Biochemist: The target is a DUF104 domain-containing protein from Chloroflexota: MDKIITAVYEHGVLRPLQDVHLHERETVNLHVLPPRVLISAAAARRKVSRFVLDEISYLMGGEQPALVKTDRLYWRVPVVLTYPTQGTVGTVGFIDVDAETGDLMTTSTLVEELTHNAHALAARSTSHAAS

The starting design is an 88-residue minibinder: DNDKEEKGILIKIQELMSIIKRILKRDDLDPEAIKKFKKVDTDLQIMKEFLKSDKSSEVLKDVLKIIDKYEEALRAFLIALEDEDDDD

Predicted starting complex, target first:
């Protein structure tokens, strides 16, 4: 059975993430496997919802993701601000979930941006008497 | 009158934020408690911003339900602290 390893492509080089036990200057043949979807849309949504609940706000949650391909295949999960009576007030941003590994693509800058956008949405949510 | 309802909610928000400030000054909190109360503080700030404009009584009741859940969590935490400090 052929060995399957994971590597990162960077600066024109594939850097293995595991020990490969090759000899120095050894030539090998590579087969680049296509990206796989091992995480369901529902699982990606739940992971994002848990993350925002755990780290940001009880008023935020994940919505229906879309599959997107950039450097890898991701579930792009909208993050929304929700009030009980009004439902979803609006989208505050997105969190990508690696469709193969389930890793959440988060940074502290993203968390700050989501929080800032929630404040902006709340400020714009004015009560108007419209019939 | 919605103005009185809204002012009452804002007073409760400010009281809860003050309690959270006191809790977060403790140096014996585990990371999960710190995260929980920081999230509650964030949500209280969002709701305070939301209430800067007039809201219907129905909206105010829903905001109050959320705030009541936060108060319940804070109250349960404070009770647990008192039980730990009460060594007979």
């Amino acid at each position: 059975m052929d060995k399957i390893i994971t590597a990162v492509y960077e600066h024109g080089v594939l850097r293995p993430l595991q020990d490969v036990h090759l000899h120095e200057r050894e030539t090998v043949n590579l087969h680049v496997l296509p990206p796989r979807v091992l995480i369901s849309a529902a699982a990606a949504r739940r992971k994002v919802s848990r993350f925002v609940l755990d780290e940001i706000s009880y008023l935020m949650g994940g919505e229906q993701p879309a599959l997107v391909k950039t450097d890898r295949l991701y579930w792009r999960v909208p993050v929304v601000l929700t009030y009980p009576t009004q439902g979803t007030v609006g989208t505050v941003g997105f969190i990508d979930v690696d469709a193969e590994t389930g890793d959440l693509m988060t940074t502290s800058t993203l968390v700050e941006e989501l929080t800032h956008n929630a404040h902006a949405l709340a400020a714009r949510s004015t009560s108007h008497a419209a019939s | 009158d919605n103005d009185k309802e809204e002012k009452g909610i804002l007073i409760k928000i400010q009281e809860l934020m003050s309690i959270i400030k006191r809790i977060l000054k403790r140096d014996d909190l585990d990371p999960e408690a710190i995260k929980k109360f920081k999230k509650v503080d964030t949500d209280l700030q969002i709701m305070k911003e939301f209430l800067k404009s007039d809201k219907s009584s129905e909206v105010l009741k829903d905001v109050l339900k959320i705030i009541d859940k936060y108060e319940e969590a804070l109250r349960a935490f404070l009770i647990a602290l008192e039980d730990e400090d009460d060594d007979d």

All structures and binding outcomes here are computed predictions, not measurements.

Tighter or looser binding after I46L in the binder?

Structural biologist: Neither, really, by prediction. Ile46, in helix 2, only grazes the target, while leucine settles against the target's Leu59, Ala118 and His119 and makes a backbone hydrogen bond with its Tyr83. The extra contacts bring no clear advantage, so the starting design remains the incumbent, our best so far.

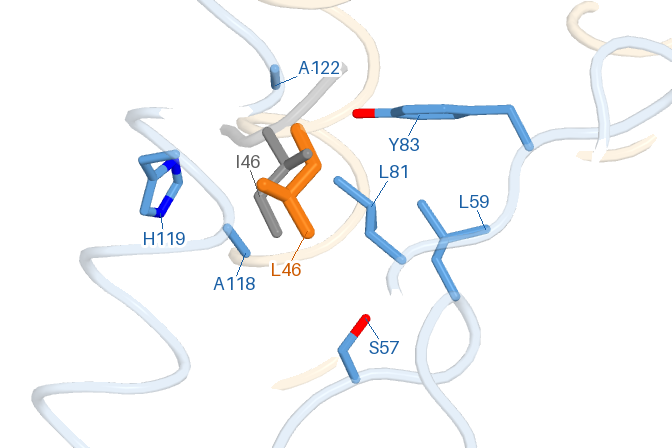
I46L near the target's Leu59, Tyr83, Ala118 and His119, with the old side chain gray, the new one orange and target residues blue. Each close-up shows one of several predicted models, with close polar atoms joined by dashes; only those that persist from model to model count as bonds in the text.

Biochemist: Would K36W/D43M help or hurt the interaction with the target?

Structural biologist: Hurt badly, the prediction says, with no reliable placement for the binder. Lys36 hardly reaches the target, but Asp43, also in helix 2, hydrogen-bonds to the target's Ser57 and Tyr58 backbone. Methionine cannot replace those bonds, a plausible cause, though the tryptophan may contribute.

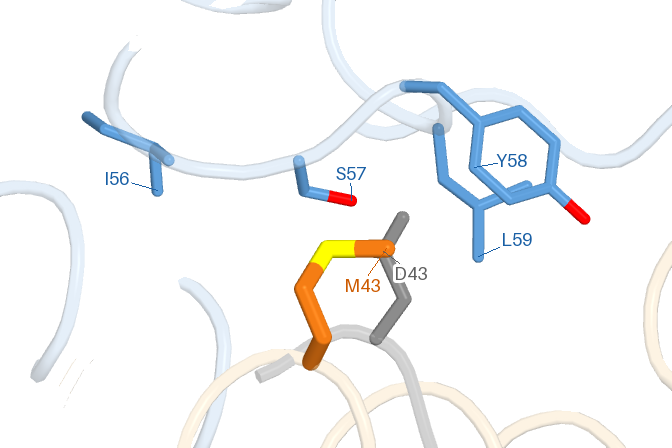
D43M beside the target's Ser57, Tyr58 and Leu59.

Biochemist: Is binding worse or better with K36V/K39Y?

Structural biologist: Predicted to be worse, and the binding position is uncertain. The binder's Lys39 lies along target residues Asp54 to Tyr58, donating hydrogen bonds to the backbone of Leu53 and Asp54. A rigid tyrosine probably cannot mimic that flexible amine, though the two mutations aren't separated.

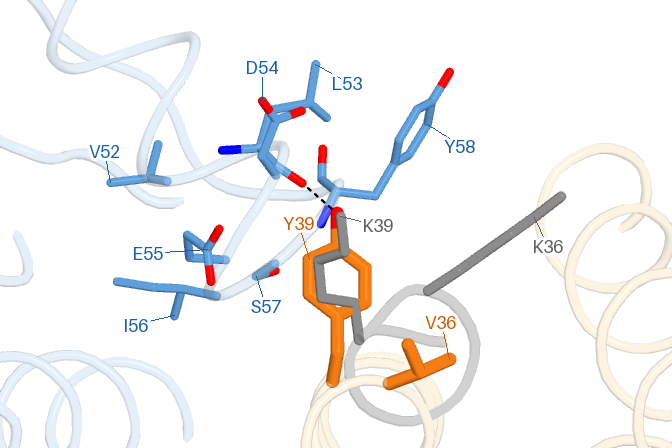
K36V/K39Y with target residues Leu53 through Tyr58.

Biochemist: Tighter or looser after Q45K?

Structural biologist: Tighter, as modelled, so this becomes the incumbent. Glutamine and lysine at this helix 2 position both rest on the target's His119. Elsewhere, the binder's Lys52 picks up the target's Thr126, and Asp43 loses its packing against the target's Tyr58. These small shifts don't clearly explain the gain.

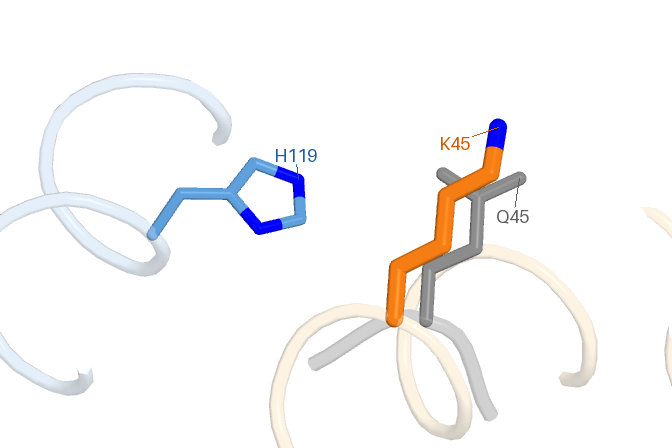
Q45K next to the target's His119.

Biochemist: Would I46V/F50M help or hurt?

Structural biologist: It is predicted to hurt greatly, leaving no dependable binding geometry. In the incumbent, Ile46 sits against the target's Leu81 and Ala118, and Phe50 against its Tyr83 and Ser125. Shortening one and removing the other's ring may leave this largely hydrophobic patch underfilled.

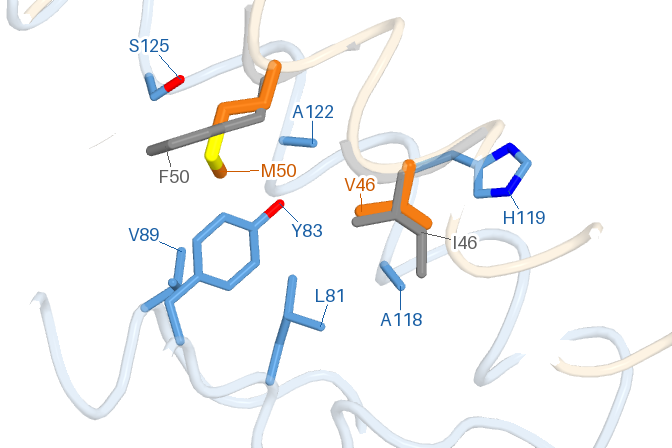
I46V/F50M among the target's Leu81, Tyr83, Ala118 and Ser125.

Biochemist: Is binding worse or better with E49F/K52R?

Structural biologist: Worse, by prediction. Glu49, in helix 2, touches only the target's Ala122, and phenylalanine extends that to His119 and Ala123. Arg52, however, loses the contact lysine had with the target's Thr126. Either mutation could be responsible, and the broader coverage isn't enough to displace the incumbent.

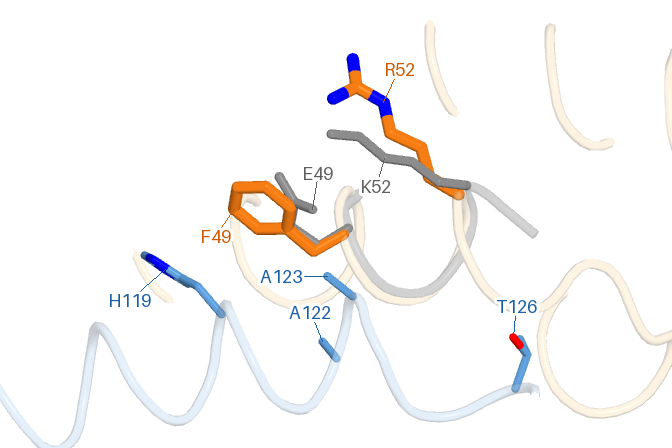
E49F/K52R with the target's His119, Ala122, Ala123 and Thr126.

Biochemist: Tighter or looser after D43E/F50R?

Structural biologist: Predicted to be much looser, without a trustworthy docked position. Glutamate keeps Asp43's charge but adds a carbon, which may overshoot the target's Ser57 and Tyr58 backbone. Arginine puts a charge where Phe50 meets the target's Tyr83. Either could be disruptive.

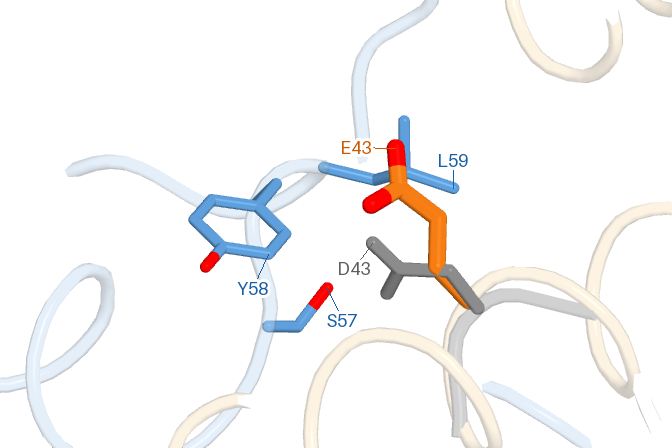
D43E by the target's Ser57, Tyr58 and Leu59, with the variant laid onto the earlier design's pose.

Biochemist: Would E49L/E58K help or hurt?

Structural biologist: Help, in the prediction, and both are carried forward. Leu49 covers the target's His119, Ala122 and Ala123, where glutamate reached only Ala122. In helix 3, Glu58 had no persistent contact, whereas Lys58 lies against the target's Thr85 and Gln86. The binder's Asp62 also gains the target's Tyr83 and a hydrogen bond to its Gln86 backbone, while Lys52 lets go of Thr126.

Leucine plausibly suits an alanine-rich surface better than a carboxylate does. But the phenylalanine variant reached the same three residues and fared worse, and neither mutation here is isolated.

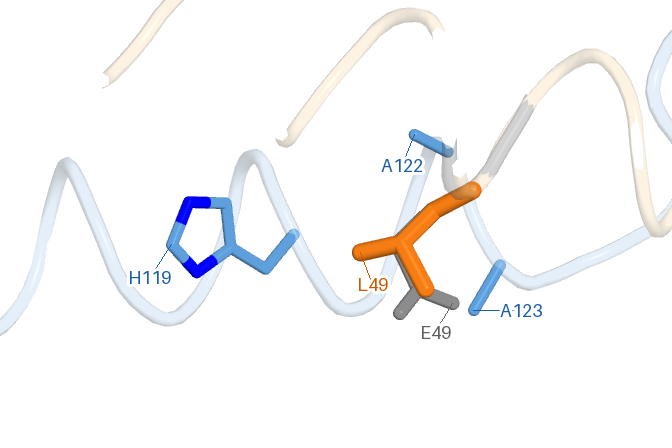
E49L facing the target's His119, Ala122 and Ala123.

Biochemist: Is binding worse or better with F50E/S53V?

Structural biologist: Far worse, as computed, and the binder finds no convincing placement. Phe50 now contacts the target's Tyr83, Gln86, Ala122 and Thr126, so glutamate would probably bury a charge. Ser53, further along helix 2, hydrogen-bonds to the target's Ala122 backbone, and valine has no hydroxyl to offer.

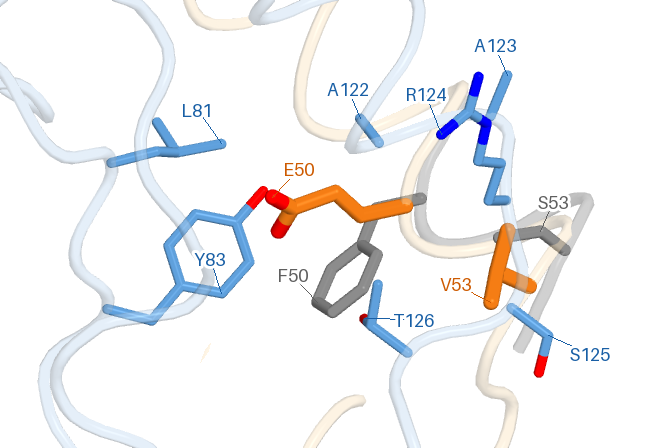
F50E/S53V near the target's Tyr83, Ala122, Ala123 and Thr126, with the variant laid onto the earlier design's pose.

Biochemist: Tighter or looser after T42A/I66V?

Structural biologist: Much looser is the prediction. Threonine and alanine at 42 both merely brush the target. Ile66, in helix 3, spans the target's Leu59 and Pro84, while valine keeps only Pro84. The binder's Ile46 also shifts from the target's Leu81 and Ala118 to Leu59. The smaller side chains may let the hydrophobic packing slip.

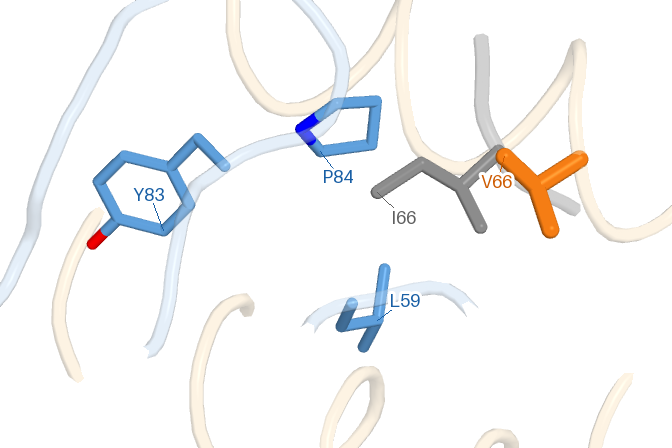
I66V with the target's Leu59, Tyr83 and Pro84.

Biochemist: Would K61H help or hurt?

Structural biologist: Neither, really: predicted binding is about the same, and the incumbent stays. Lys61, in helix 3, only skims the target's Thr85, and histidine makes no lasting contact. The position seems peripheral.

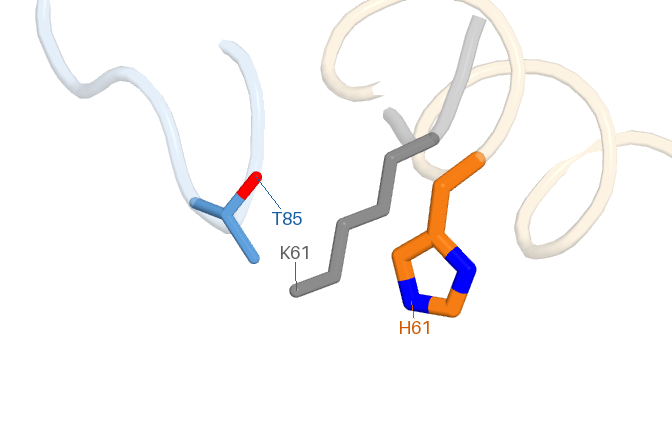
K61H near the target's Thr85.

Biochemist: Is binding worse or better with I13M/S53K?

Structural biologist: Predicted to be far worse. Position 13, in helix 1, stays off the target. Lys53 trades serine's bond to the target's Ala122 for one to its Ser125 backbone, and lies along Ser125 to Ser127. Meanwhile the binder's Ile46, Lys58 and Asp62 each lose a contact, though others appear. The long lysine may shift the binder, or methionine may disturb its fold.

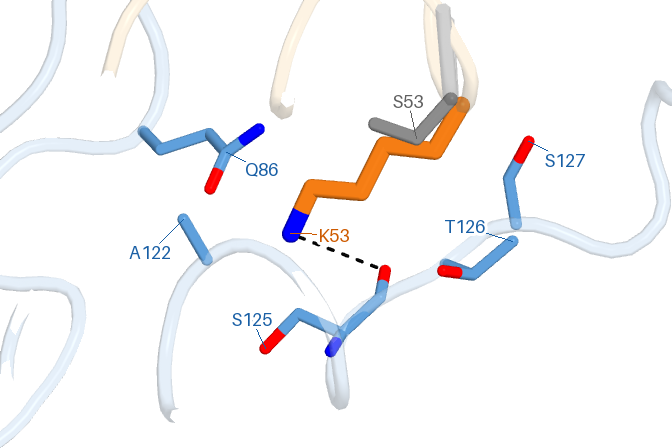
S53K with the target's Ala122, Ser125, Thr126 and Ser127, the old binder laid onto the new pose.

Biochemist: Tighter or looser after D54E/D62S?

Structural biologist: Far looser, as modelled. The binder's loop position 54 has only glancing contacts either way. Asp62, in helix 3, lies against the target's Tyr83, Pro84 and Thr85, and hydrogen-bonds to both backbone and side chain of Thr85 and Gln86. Serine, shorter and uncharged, loses that whole network, which is the likelier cause.

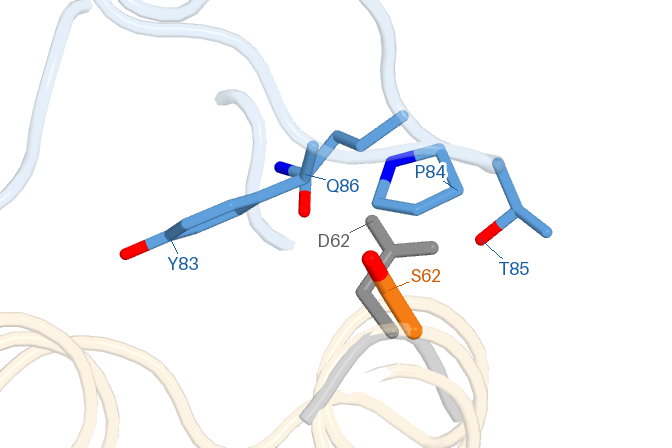
D62S beside target residues Tyr83 through Gln86.

Biochemist: Would K35R help or hurt?

Structural biologist: Hurt, according to the prediction. Lys35, in helix 2, forms a salt bridge with the target's Glu55. Arginine keeps the positive charge yet scarcely reaches Glu55 or neighbouring Asp54, so side-chain shape apparently matters too.

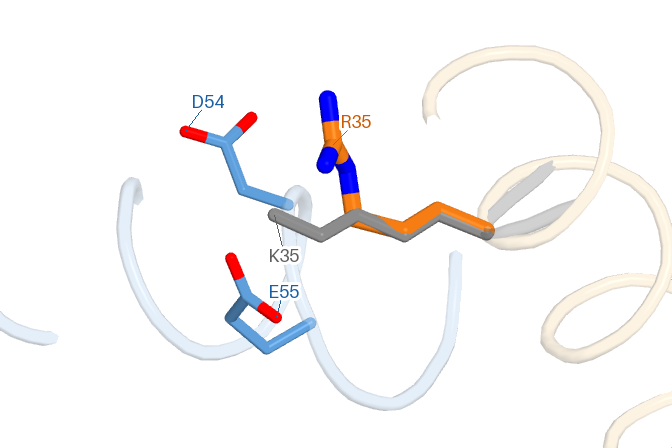
K35R near the target's Asp54 and Glu55.

Biochemist: Is binding worse or better with M47I/L49Y?

Structural biologist: Much worse, as computed. Position 47 makes only slight contact either way. Tyr49 keeps the target's Ala122 and Ala123 but loses His119, and in helix 3, Lys58 and Asp62 lose part of their hold on the target's Tyr83 to Gln86 loop. Both variants with a ring at 49 fall behind, hinting that it is too bulky, though each carries another mutation.

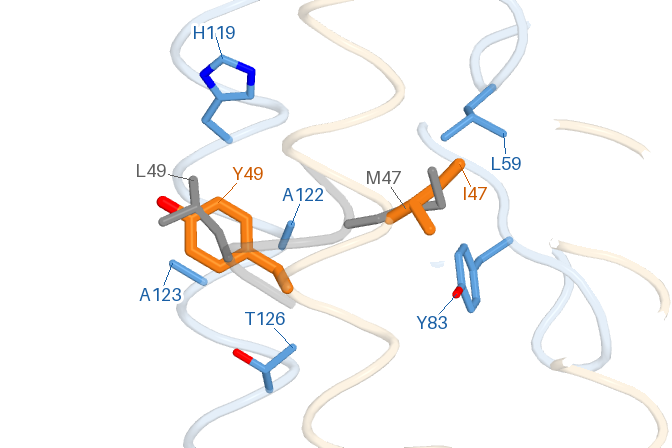
M47I/L49Y with the target's Tyr83, His119, Ala122 and Ala123.

Biochemist: Tighter or looser after I20V/V59A?

Structural biologist: Tighter, by prediction, making this the incumbent. Position 20, in helix 1, has no stable target contact, and position 59, in helix 3, just brushes the target's Gln86 before and after. The binder's Lys45 gains contact with the target's His119, while Phe50 loses Ala122. The contacts don't account for the improvement; perhaps the binder's helices settle differently.

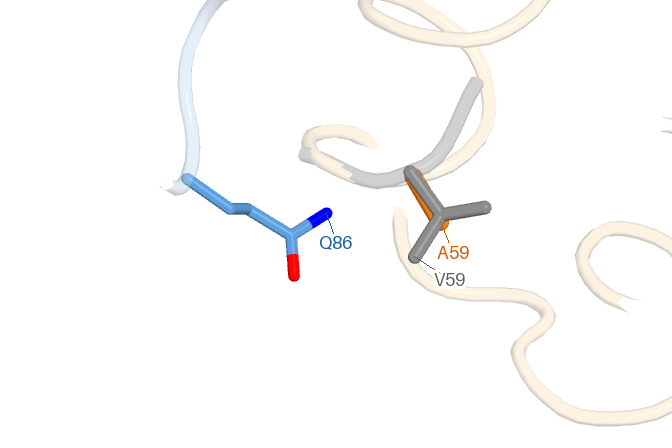
V59A near the target's Gln86.

Biochemist: Would S53G help or hurt?

Structural biologist: It is expected to hurt. Glycine loses both serine's hydrogen bond to the target's Ala122 backbone and its packing against Ala123. As a lone mutation, this suggests the small polar side chain is useful, though glycine may also loosen the helix.

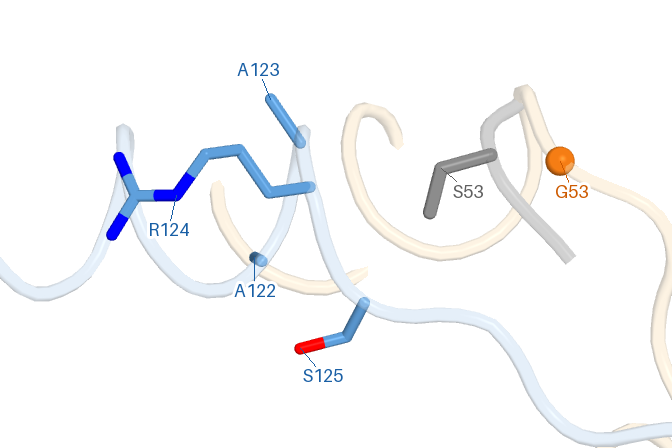
S53G beside target residues Ala122 through Ser125.

Biochemist: Is binding worse or better with S53G/V63I?

Structural biologist: Worse, in the prediction. Gly53 makes a backbone-to-backbone hydrogen bond with the target's Ser127, but serine's contacts are still missing. Position 63, in helix 3, stays clear of the target, and Asp62 loses its bond to the target's Gln86 side chain. Isoleucine doesn't rescue the glycine.

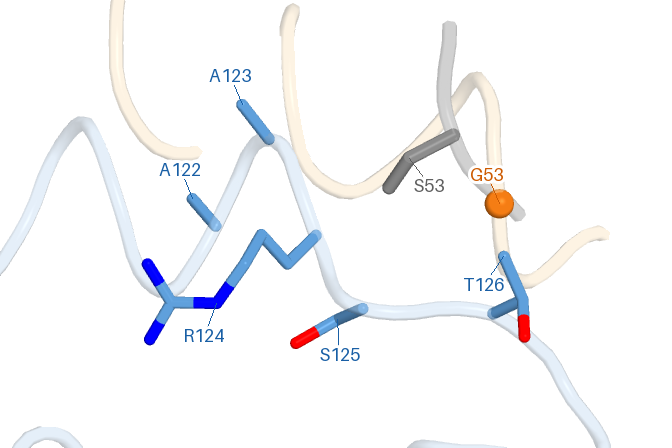
S53G with target residues Ala122 through Thr126.

Biochemist: Tighter or looser after D43Q?

Structural biologist: Predicted to be far looser, with no credible binding position. This isolates Asp43, whose bonds to the target's Ser57 and Tyr58 backbone appear central. Glutamine, glutamate and methionine are all longer, and every variant carrying one loses its placement, suggesting the site needs aspartate's short reach.

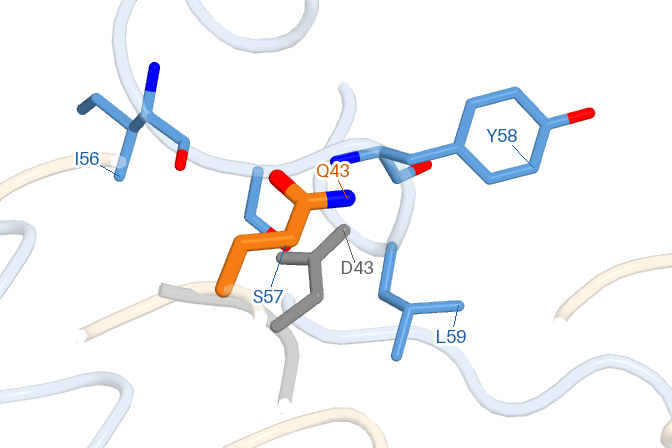
D43Q by the target's Ser57, Tyr58 and Leu59.

Biochemist: Which design is best overall?

Structural biologist: The one carrying I20V/Q45K/E49L/E58K/V59A, predicted to bind far better than the start, with a confidently modelled interface: DNDKEEKGILIKIQELMSIVKRILKRDDLDPEAIKKFKKVDTDLKIMKLFLKSDKSSKALKDVLKIIDKYEEALRAFLIALEDEDDDD

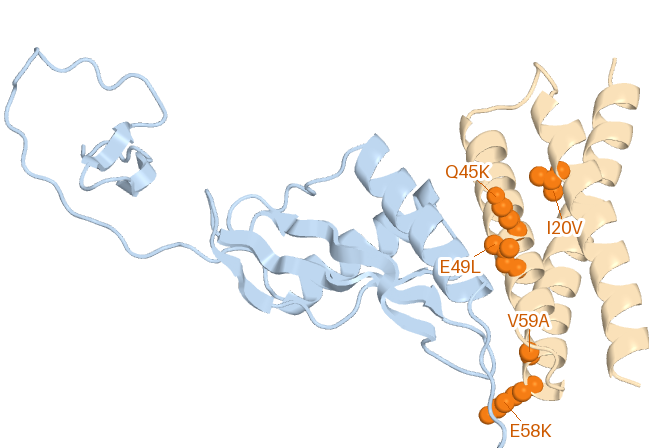
The whole final complex, with the target pale blue, the binder pale orange and side chains that differ from the start as orange spheres.

Biochemist: What does this target want from a binder?

Structural biologist: The predictions favor precisely sized polar side chains around a hydrophobic centre, presented by helices 2 and 3. Single mutations support Asp43 for the target's Ser57 and Tyr58, Lys35 for its Glu55, Ser53 for its Ala122 backbone, and Lys45 beside its His119. Paired mutations suggest keeping Lys39 for the target's Leu53 and Asp54 backbone, and Asp62, with Lys58 nearby, for its Thr85 and Gln86.

In the centre, they favor isoleucine or leucine at 46, Phe50 against the target's Tyr83, Leu49 over its His119, Ala122 and Ala123, and Ile66 on its Leu59 and Pro84. The binder's Tyr70 also meets the target's Tyr58, but is never varied.

They argue against lengthening Asp43, arginine at 35 and glycine at 53. Less certainly, they disfavor shrinking 46, 62 or 66, replacing Phe50, and aromatic rings at 39 or 49. Neither a conserved charge nor extra contacts guarantees better predicted binding.